User: The target is a DUF3703 domain-containing protein from Gammaproteobacteria, possibly just one domain of it: MNFTQAAKPYVEEKLRDAQHAFTNQDEETEFKALEDAHVIGQHSTFHHTRVHYEMLKFGLKRKDTKEVFGQLFRLIGAVTKTAVGLLPEGNTGGANVSPFKPIPLSPANKVILDKIKHAQS

The starting binder is a nanobody (VHH): QVQLQESGGGLVQAGGSLRLSCVASGRLSDSTVLVWFRQAPGKERKFVAAIVLGLTQYAESVKGRFTISRDNAKNTVHLQMNSLKPEDTAVYYCHSFDVPTLEDYWGKGTQVTVSS

Folding the sequences together gives this model.
Amino acid sequence: MNFTQAAKPYVEEKLRDAQHAFTNQDEETEFKALEDAHVIGQHSTFHHTRVHYEMLKFGLKRKDTKEVFGQLFRLIGAVTKTAVGLLPEGNTGGANVSPFKPIPLSPANKVILDKIKHAQS
Amino acid sequence: QVQLQESGGGLVQAGGSLRLSCVASGRLSDSTVLVWFRQAPGKERKFVAAIVLGLTQYAESVKGRFTISRDNAKNTVHLQMNSLKPEDTAVYYCHSFDVPTLEDYWGKGTQVTVSS
Repeated sequence: MNFTQAAKPYVEEKLRDAQHAFTNQDEETEFKALEDAHVIGQHSTFHHTRVHYEMLKFGLKRKDTKEVFGQLFRLIGAVTKTAVGLLPEGNTGGANVSPFKPIPLSPANKVILDKIKHAQS
Repeated sequence: QVQLQESGGGLVQAGGSLRLSCVASGRLSDSTVLVWFRQAPGKERKFVAAIVLGLTQYAESVKGRFTISRDNAKNTVHLQMNSLKPEDTAVYYCHSFDVPTLEDYWGKGTQVTVSS
């Protein structure tokens, strides 16, 4: 099973968590779930592009100009370059971090990535 | 499947204006990223402008002079090019990218020539 397939259930769970947080008007929980989806899915072009699109929508709903432009830049970059695996491990994907900055994995996300790695082998 | 066709290119004097159009023959959605690229002779294809969800981004070299827009009713994206310079001479390509499917399509391009 390739990485995109192995990561799919975990990325989708985080995207569902974000949607539930949105319906509960819990913006902090919503964005945290999107950050986790980015960390988990960033090495898959499919998941990576989708997560930035969702973060762009989040910024638009909040009228957060910085988040909107940060996510637009990242989405356009992903679409026009399509490189997988060029992104640093642990990057949360928000406009508040450099797209090139590695960030230590949270314990929860490390467990998820370890499960994905085992599902690939 | 989407087919893209550009039009509106031509020869124009420096300081002049052109409006490019790109018509899609298939369905475009809100999750479709529409991009204009350009390629000068002997150079790599370069990003010019993009639009998604009504948001726009421009290459620094065209900011303030070019405007990208989308007409959803006509499945058309436009590039309004003002204050044209000889450096803008290139073949301009329309590109669509659908986020959910990763499907992308390219037009055949339209030549823009800016004389001094």

Where do they meet?

Advisor: On a largely hydrophobic, helical surface of the target. The binder's CDR2 covers target Tyr53, Leu56, Leu60, Val68, Leu72, Leu75 and Ile76, while CDR3 reaches Thr45, Phe46, Thr49, Arg50, Tyr53 and Val79. CDR1 and the framework also contribute. All structures and binding effects here come from computation, not measurement. Numbering is sequential along each chain rather than by an antibody scheme, and each mutant is compared with the reference, the best binder so far.

User: What does p.Leu53Phe do in CDR2?

Advisor: It makes the modelled interaction much weaker. Binder Leu53 rests against target Tyr53, Leu56 and Leu60. A rigid ring may be hard to accommodate in this sequence background, but the mutant has no reliable placement to confirm that.

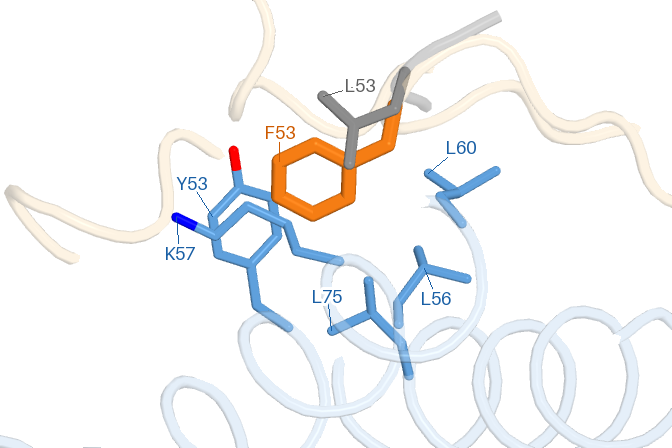
The p.Leu53Phe mutant is laid onto the reference pose, with the old side chain gray, the new one orange, and target Tyr53, Leu56, Lys57, Leu60 and Leu75 blue. The close-ups each come from a single predicted structure, whose polar contacts are dashed; some don't hold up in repeat predictions, and the text doesn't count them.

User: And p.Gln57Leu, in the same loop?

Advisor: The modelled interaction gets weaker. Binder Gln57 lies along target Leu72 and Ile76. Leucine's contacts are uncertain, though its shorter, branched shape may suit this patch poorly despite being hydrophobic.

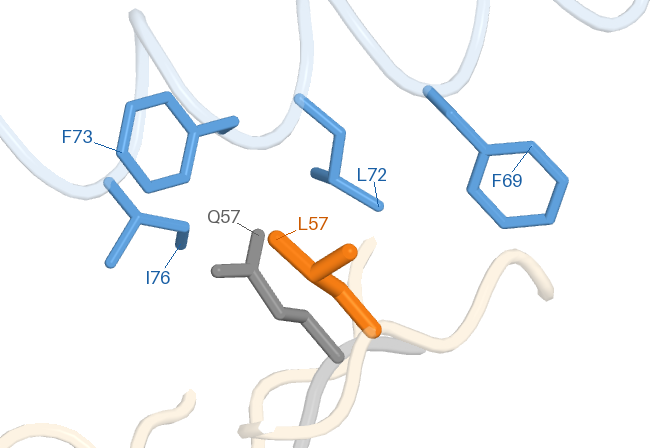
Binder p.Gln57Leu appears beside target Phe69, Leu72, Phe73 and Ile76.

User: How does p.Ala50Pro fare?

Advisor: Predicted binding weakens. Ala50, in the binder's CDR2, sets its methyl group against target Ile76. The mutant cannot be placed with confidence; proline, which restricts the backbone and lacks an amide hydrogen, may distort this segment.

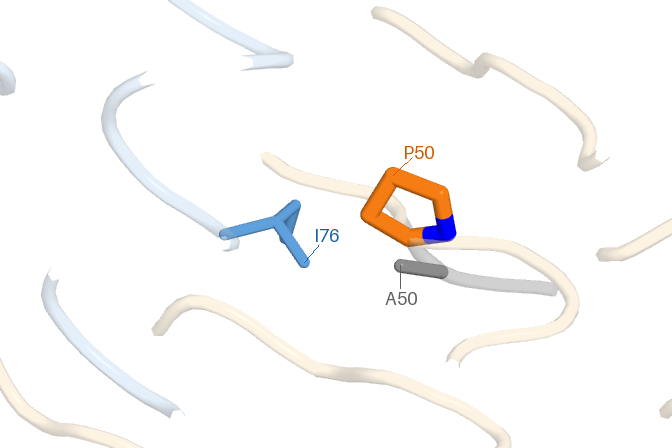
Binder p.Ala50Pro is shown with target Ile76.

User: What about p.Thr56Ala + p.Val99Leu?

Advisor: Together they weaken the modelled interaction. Thr56 in CDR2 only grazes target Leu72, whereas Val99 in CDR3 nestles against target Thr49, Arg50 and Tyr53. A longer leucine could crowd that spot, but the new arrangement is uncertain and neither mutation is tested alone.

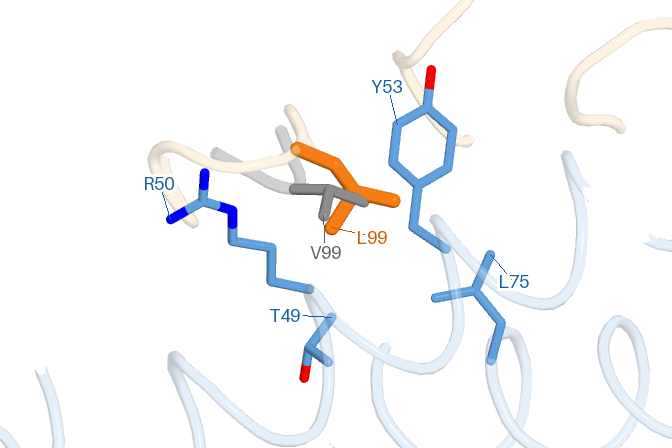
Binder p.Val99Leu is drawn with target Thr49, Arg50, Tyr53 and Leu75.

User: What happens with p.Phe97Leu in CDR3?

Advisor: The computed interaction is weaker. The binder's Phe97 ring contacts target Thr49 and Val79. Leucine may lack the reach to replace it, although no dependable pose shows this.

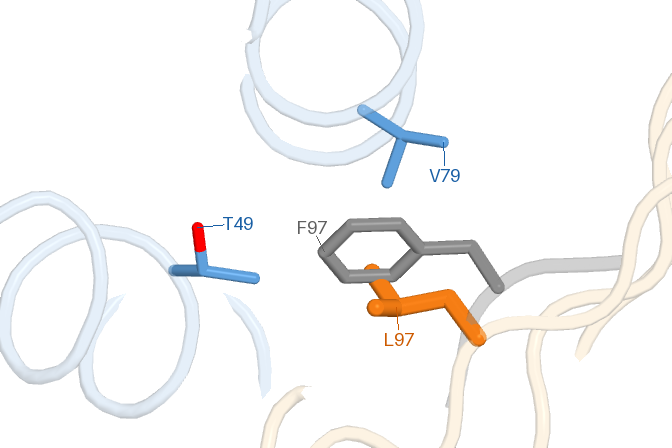
Target Thr49 and Val79 accompany binder p.Phe97Leu.

User: And p.Ala50Ser?

Advisor: This gives a weaker modelled interaction. Serine adds a hydroxyl where binder Ala50 meets target Ile76. Its position is unresolved, but burying a polar group against a hydrocarbon side chain would plausibly be costly.

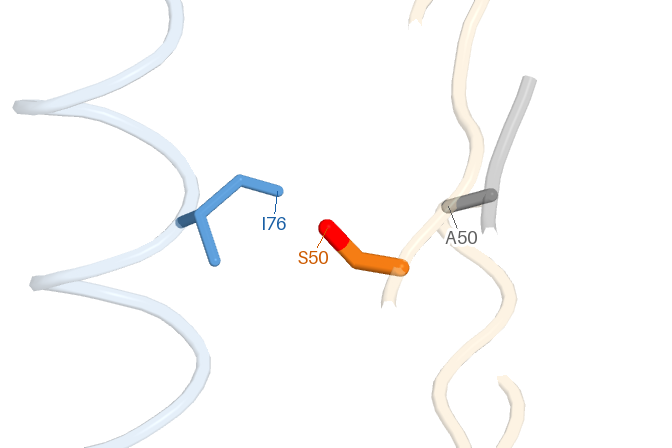
Binder p.Ala50Ser appears next to target Ile76.

User: How about p.Leu53Val?

Advisor: The modelled interaction weakens, so the starting binder remains the reference. Valine is shorter than leucine and may fall short of target Tyr53, Leu56 and Leu60. That is an inference from the old contacts, since the new ones are uncertain.

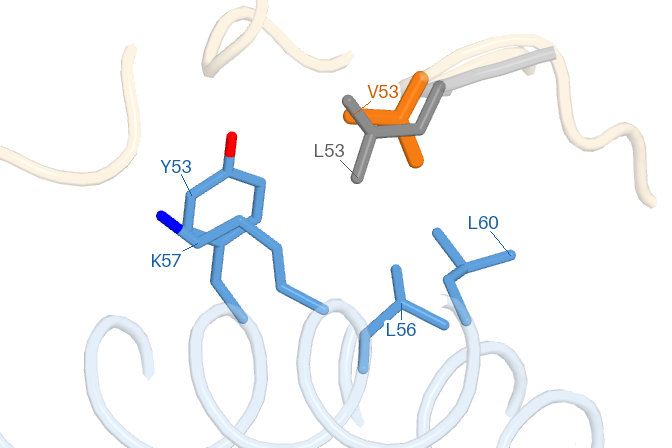
Binder p.Leu53Val is shown with target Tyr53, Leu56, Lys57 and Leu60.

User: What does p.Ser31Gly do in CDR1?

Advisor: The modelled interaction gets stronger, and this mutant becomes the reference. Binder Ser31 leans on target Tyr53, which glycine only brushes, and binder Leu102 loses its contact with target Thr45. These losses do not explain the gain; glycine's backbone freedom may let the loop settle more comfortably.

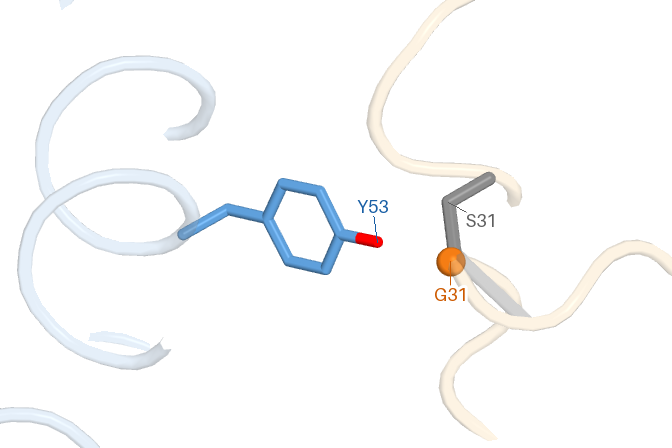
Binder p.Ser31Gly is drawn beside target Tyr53.

User: What comes of p.Gln57Met + p.Phe97Arg?

Advisor: The pair strengthens the modelled interaction, and both mutations are carried forward. In the Gly31 reference, binder Gln57 contacts target Ile76; methionine reaches Leu72 and Phe73 as well. Its flexible, unbranched chain may follow this hydrophobic surface better than leucine does. Binder Arg97 keeps phenylalanine's contact with target Val79 but gives up Thr49. Neither mutation can be credited separately.

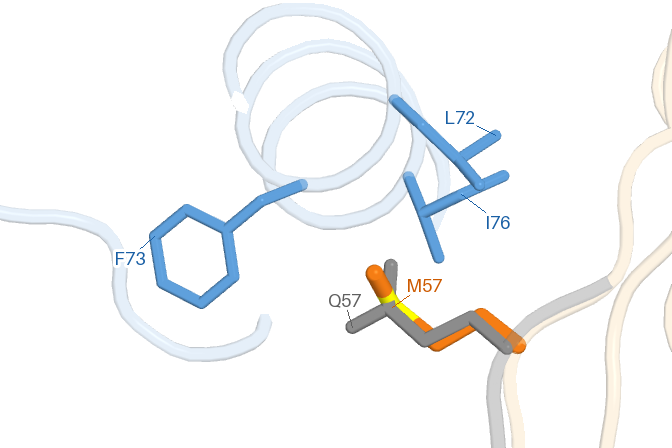
Binder p.Gln57Met appears with target Leu72, Phe73 and Ile76.

User: And p.Gly31Ile + p.Thr101Tyr?

Advisor: Predicted binding becomes far weaker. Binder Gly31 lightly touches target Tyr53, and Thr101 in CDR3 just skims target Phe46. Both replacements add bulk, and isoleucine removes glycine's flexibility. Either could be responsible, as the mutant has no trustworthy pose.

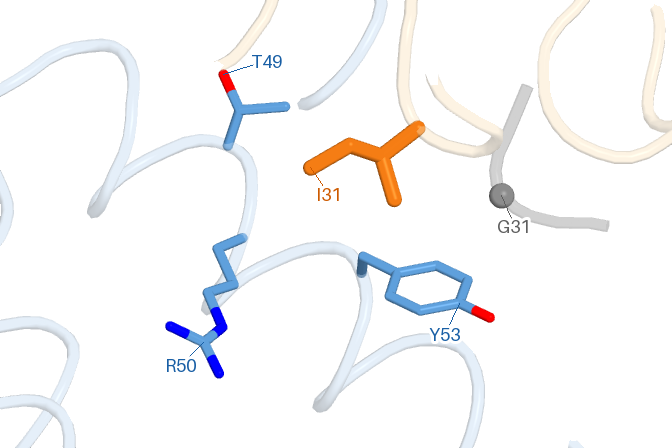
Binder p.Gly31Ile is shown near target Thr49, Arg50 and Tyr53.

User: What does p.Leu53Phe do on the current reference?

Advisor: Here the modelled interaction gets stronger, and Phe53 joins the reference. The ring keeps leucine's contacts with target Tyr53, Leu56 and Leu60 and adds Lys57. Binder Val99 gains contact with target Arg50, and binder Pro100 with target Tyr53. Meanwhile binder Val33 loses its packing against target Leu75, as does binder Leu55 against target Leu56 and Leu60.

The same mutation is strongly unfavorable in the starting binder. Gly31, Met57 and Arg97 are the only differences, so some or all of them presumably let the interface adjust around the ring.

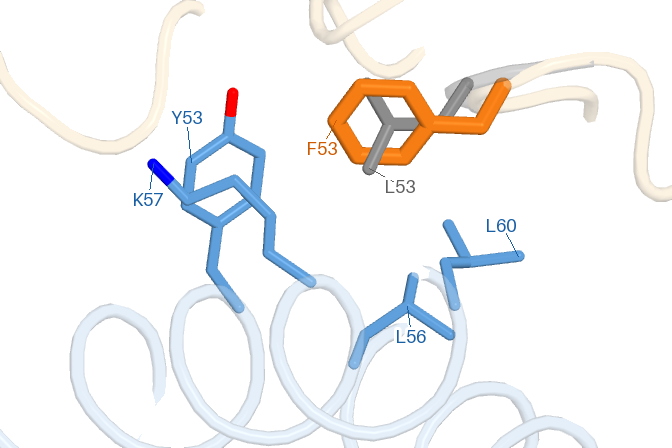
Binder p.Leu53Phe is drawn among target Tyr53, Leu56, Lys57 and Leu60.

User: How does p.Thr56Arg fare?

Advisor: It greatly weakens the modelled interaction. Binder Thr56 makes only glancing contact with target Leu72, and the mutant's placement is uncertain, so contacts offer little explanation. Threonine may help shape CDR2, which would also fit the result for the earlier pair containing Ala56.

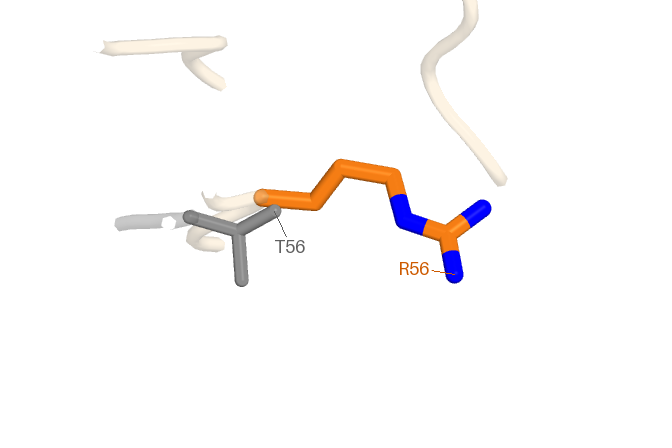
Binder p.Thr56Arg is shown with no target residue close enough to draw.

User: What about p.Leu102Ala in CDR3?

Advisor: A stronger modelled interaction results, making this the new reference. Alanine still meets target Phe46, as leucine does. The gains lie in the binder's framework: Phe37 picks up target Ala83 and Val84, and binder Arg45 also reaches Val84. Trimming the side chain may let the framework sit closer.

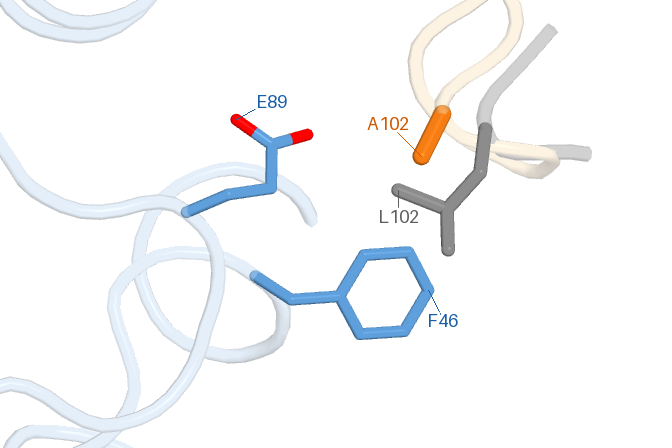
Binder p.Leu102Ala appears with target Phe46 and Glu89.

User: And p.Val52Phe in CDR2?

Advisor: The computed interaction is much weaker. Binder Val52 sits just within reach of target Leu56, Leu72 and Ile76. No reliable pose emerges with phenylalanine, suggesting that those light contacts do not leave room for a ring.

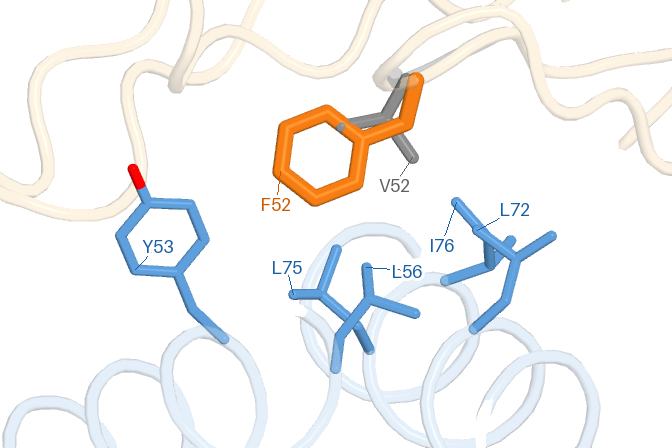
Binder p.Val52Phe is drawn with target Tyr53, Leu56, Leu72, Leu75 and Ile76.

User: What happens with p.Pro100Tyr + p.Ala102Tyr?

Advisor: The modelled interaction weakens sharply. Binder Pro100 fits against target Arg50 and Tyr53, and binder Ala102 against target Phe46. The tyrosines may overcrowd CDR3 or change its shape, but their contacts are unresolved and their effects cannot be separated.

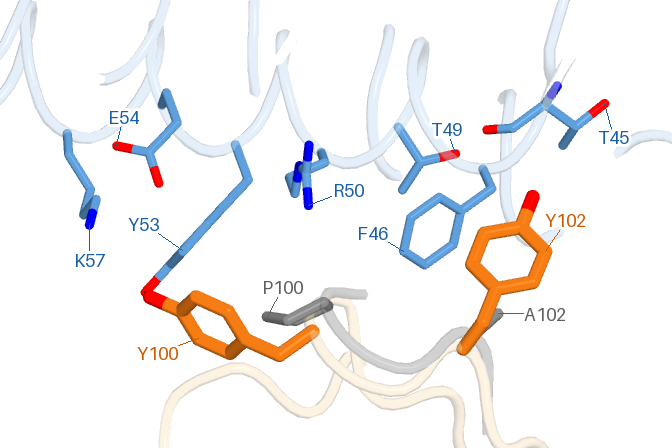
Binder p.Pro100Tyr + p.Ala102Tyr is shown with target residues including Phe46, Thr49, Arg50 and Tyr53.

User: And p.Pro100Gly alone?

Advisor: Predicted binding is far weaker. Glycine removes the ring that meets target Arg50 and Tyr53 and loosens the backbone. With no dependable structure for the mutant, lost packing and lost rigidity are both plausible causes.

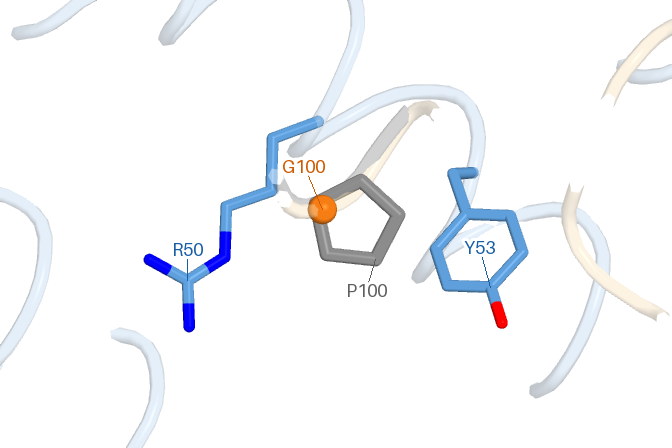
Target Arg50 and Tyr53 are drawn beside binder p.Pro100Gly.

User: What does p.Ala50Asp + p.Phe53His do?

Advisor: It leaves the modelled interaction much weaker. Aspartate brings a charge to the position facing target Ile76, while histidine offers a smaller, more polar ring to target Tyr53, Leu56, Lys57 and Leu60. Either may spoil hydrophobic packing, though the mutant's actual contacts are unclear.

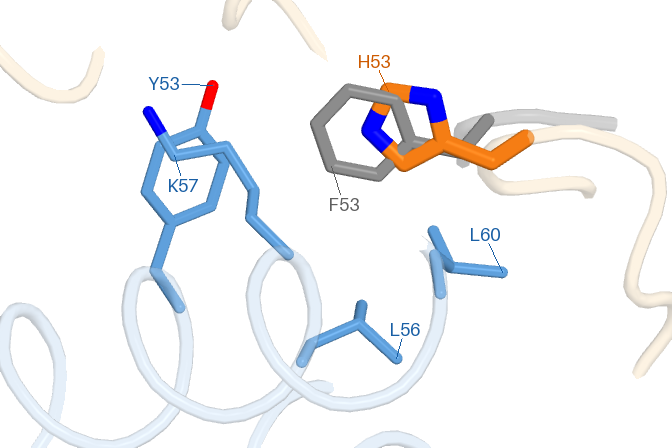
Binder p.Phe53His, with the mutant laid onto the reference pose, appears beside target Tyr53, Leu56, Lys57 and Leu60.

User: How about p.Phe53Asp + p.Thr101Ser?

Advisor: The modelled interaction gets far weaker. Aspartate cannot supply the broad nonpolar face of binder Phe53, even with target Lys57 nearby as a possible charge partner. Binder Thr101 hardly meets target Phe46, so losing the ring seems the likelier cause, but the pose is uncertain and neither change is isolated.

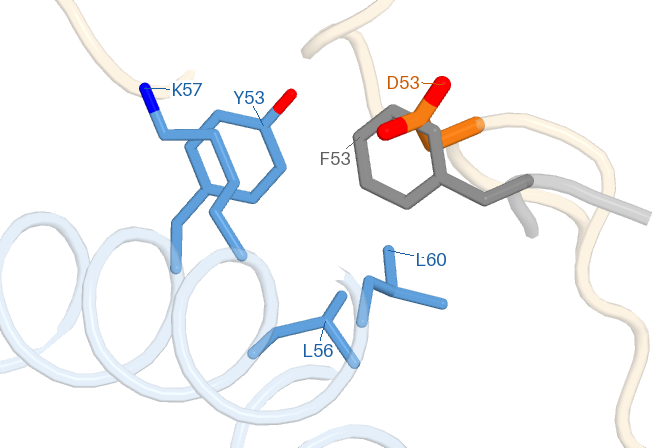
Binder p.Phe53Asp is shown with target Tyr53, Leu56, Lys57 and Leu60.

User: And p.Val33Phe in CDR1?

Advisor: It weakens the modelled interaction, and the reference stands. Binder Val33 only brushes target Leu75, Ile76 and Val79. Phenylalanine presses against these and Tyr53, and binder Met57 gains contact with target Leu72. However, binder Phe37 and Arg45 lose target Val84, and binder His95 loses target Ala83. The ring may improve local packing while levering the framework away.

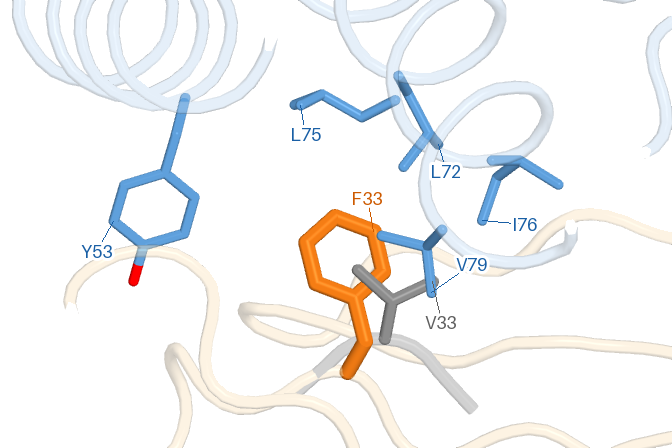
Binder p.Val33Phe is drawn among target Tyr53, Leu72, Leu75, Ile76 and Val79.

User: Which design is best overall?

Advisor: The one carrying p.Ser31Gly + p.Leu53Phe + p.Gln57Met + p.Phe97Arg + p.Leu102Ala. Its modelled interaction is much stronger than the starting binder's, and its interface is confidently predicted.

Its sequence is: QVQLQESGGGLVQAGGSLRLSCVASGRLSDGTVLVWFRQAPGKERKFVAAIVFGLTMYAESVKGRFTISRDNAKNTVHLQMNSLKPEDTAVYYCHSRDVPTAEDYWGKGTQVTVSS

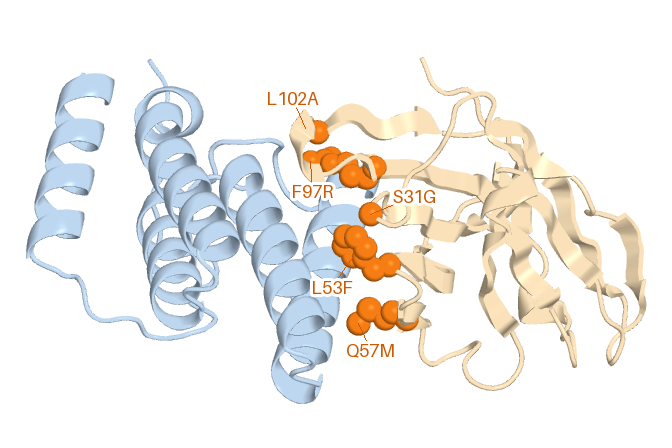
The whole final complex shows the target in pale blue and the binder in pale orange, with side chains that differ from the start as orange spheres.

User: What does this target want from a binder?

Advisor: The predictions favor well-fitted hydrophobic side chains in CDR2. Binder Phe53 covers target Tyr53, Leu56, Lys57 and Leu60, although the ring is favored only after the earlier mutations. Binder Leu55 meets target Leu60, Val68 and Leu72, flexible Met57 lies on target Phe73 and Ile76, and small Ala50 sits against target Ile76.

In CDR3, they favor compact Val99 and rigid Pro100 against target Arg50 and Tyr53, and small Ala102 beside target Phe46. In the final complex, binder Arg97 contacts target Val79 and forms a salt bridge with Glu89 in a target loop, while the backbone of binder Gly31 hydrogen-bonds to target Tyr53. Binder Val35, Phe37, Arg45, Phe47, His95 and Trp106 together cover target Ile76, Thr80, Ala83 and Val84.

The predictions argue against phenylalanine at binder positions 33 and 52, serine or proline at 50, arginine at 56 and glycine at 100. Paired mutations also suggest avoiding polar residues at 53 and bulk at 31 and 100 to 102. Extra contact at one position is worth pursuing only if the rest of the interface can stay seated.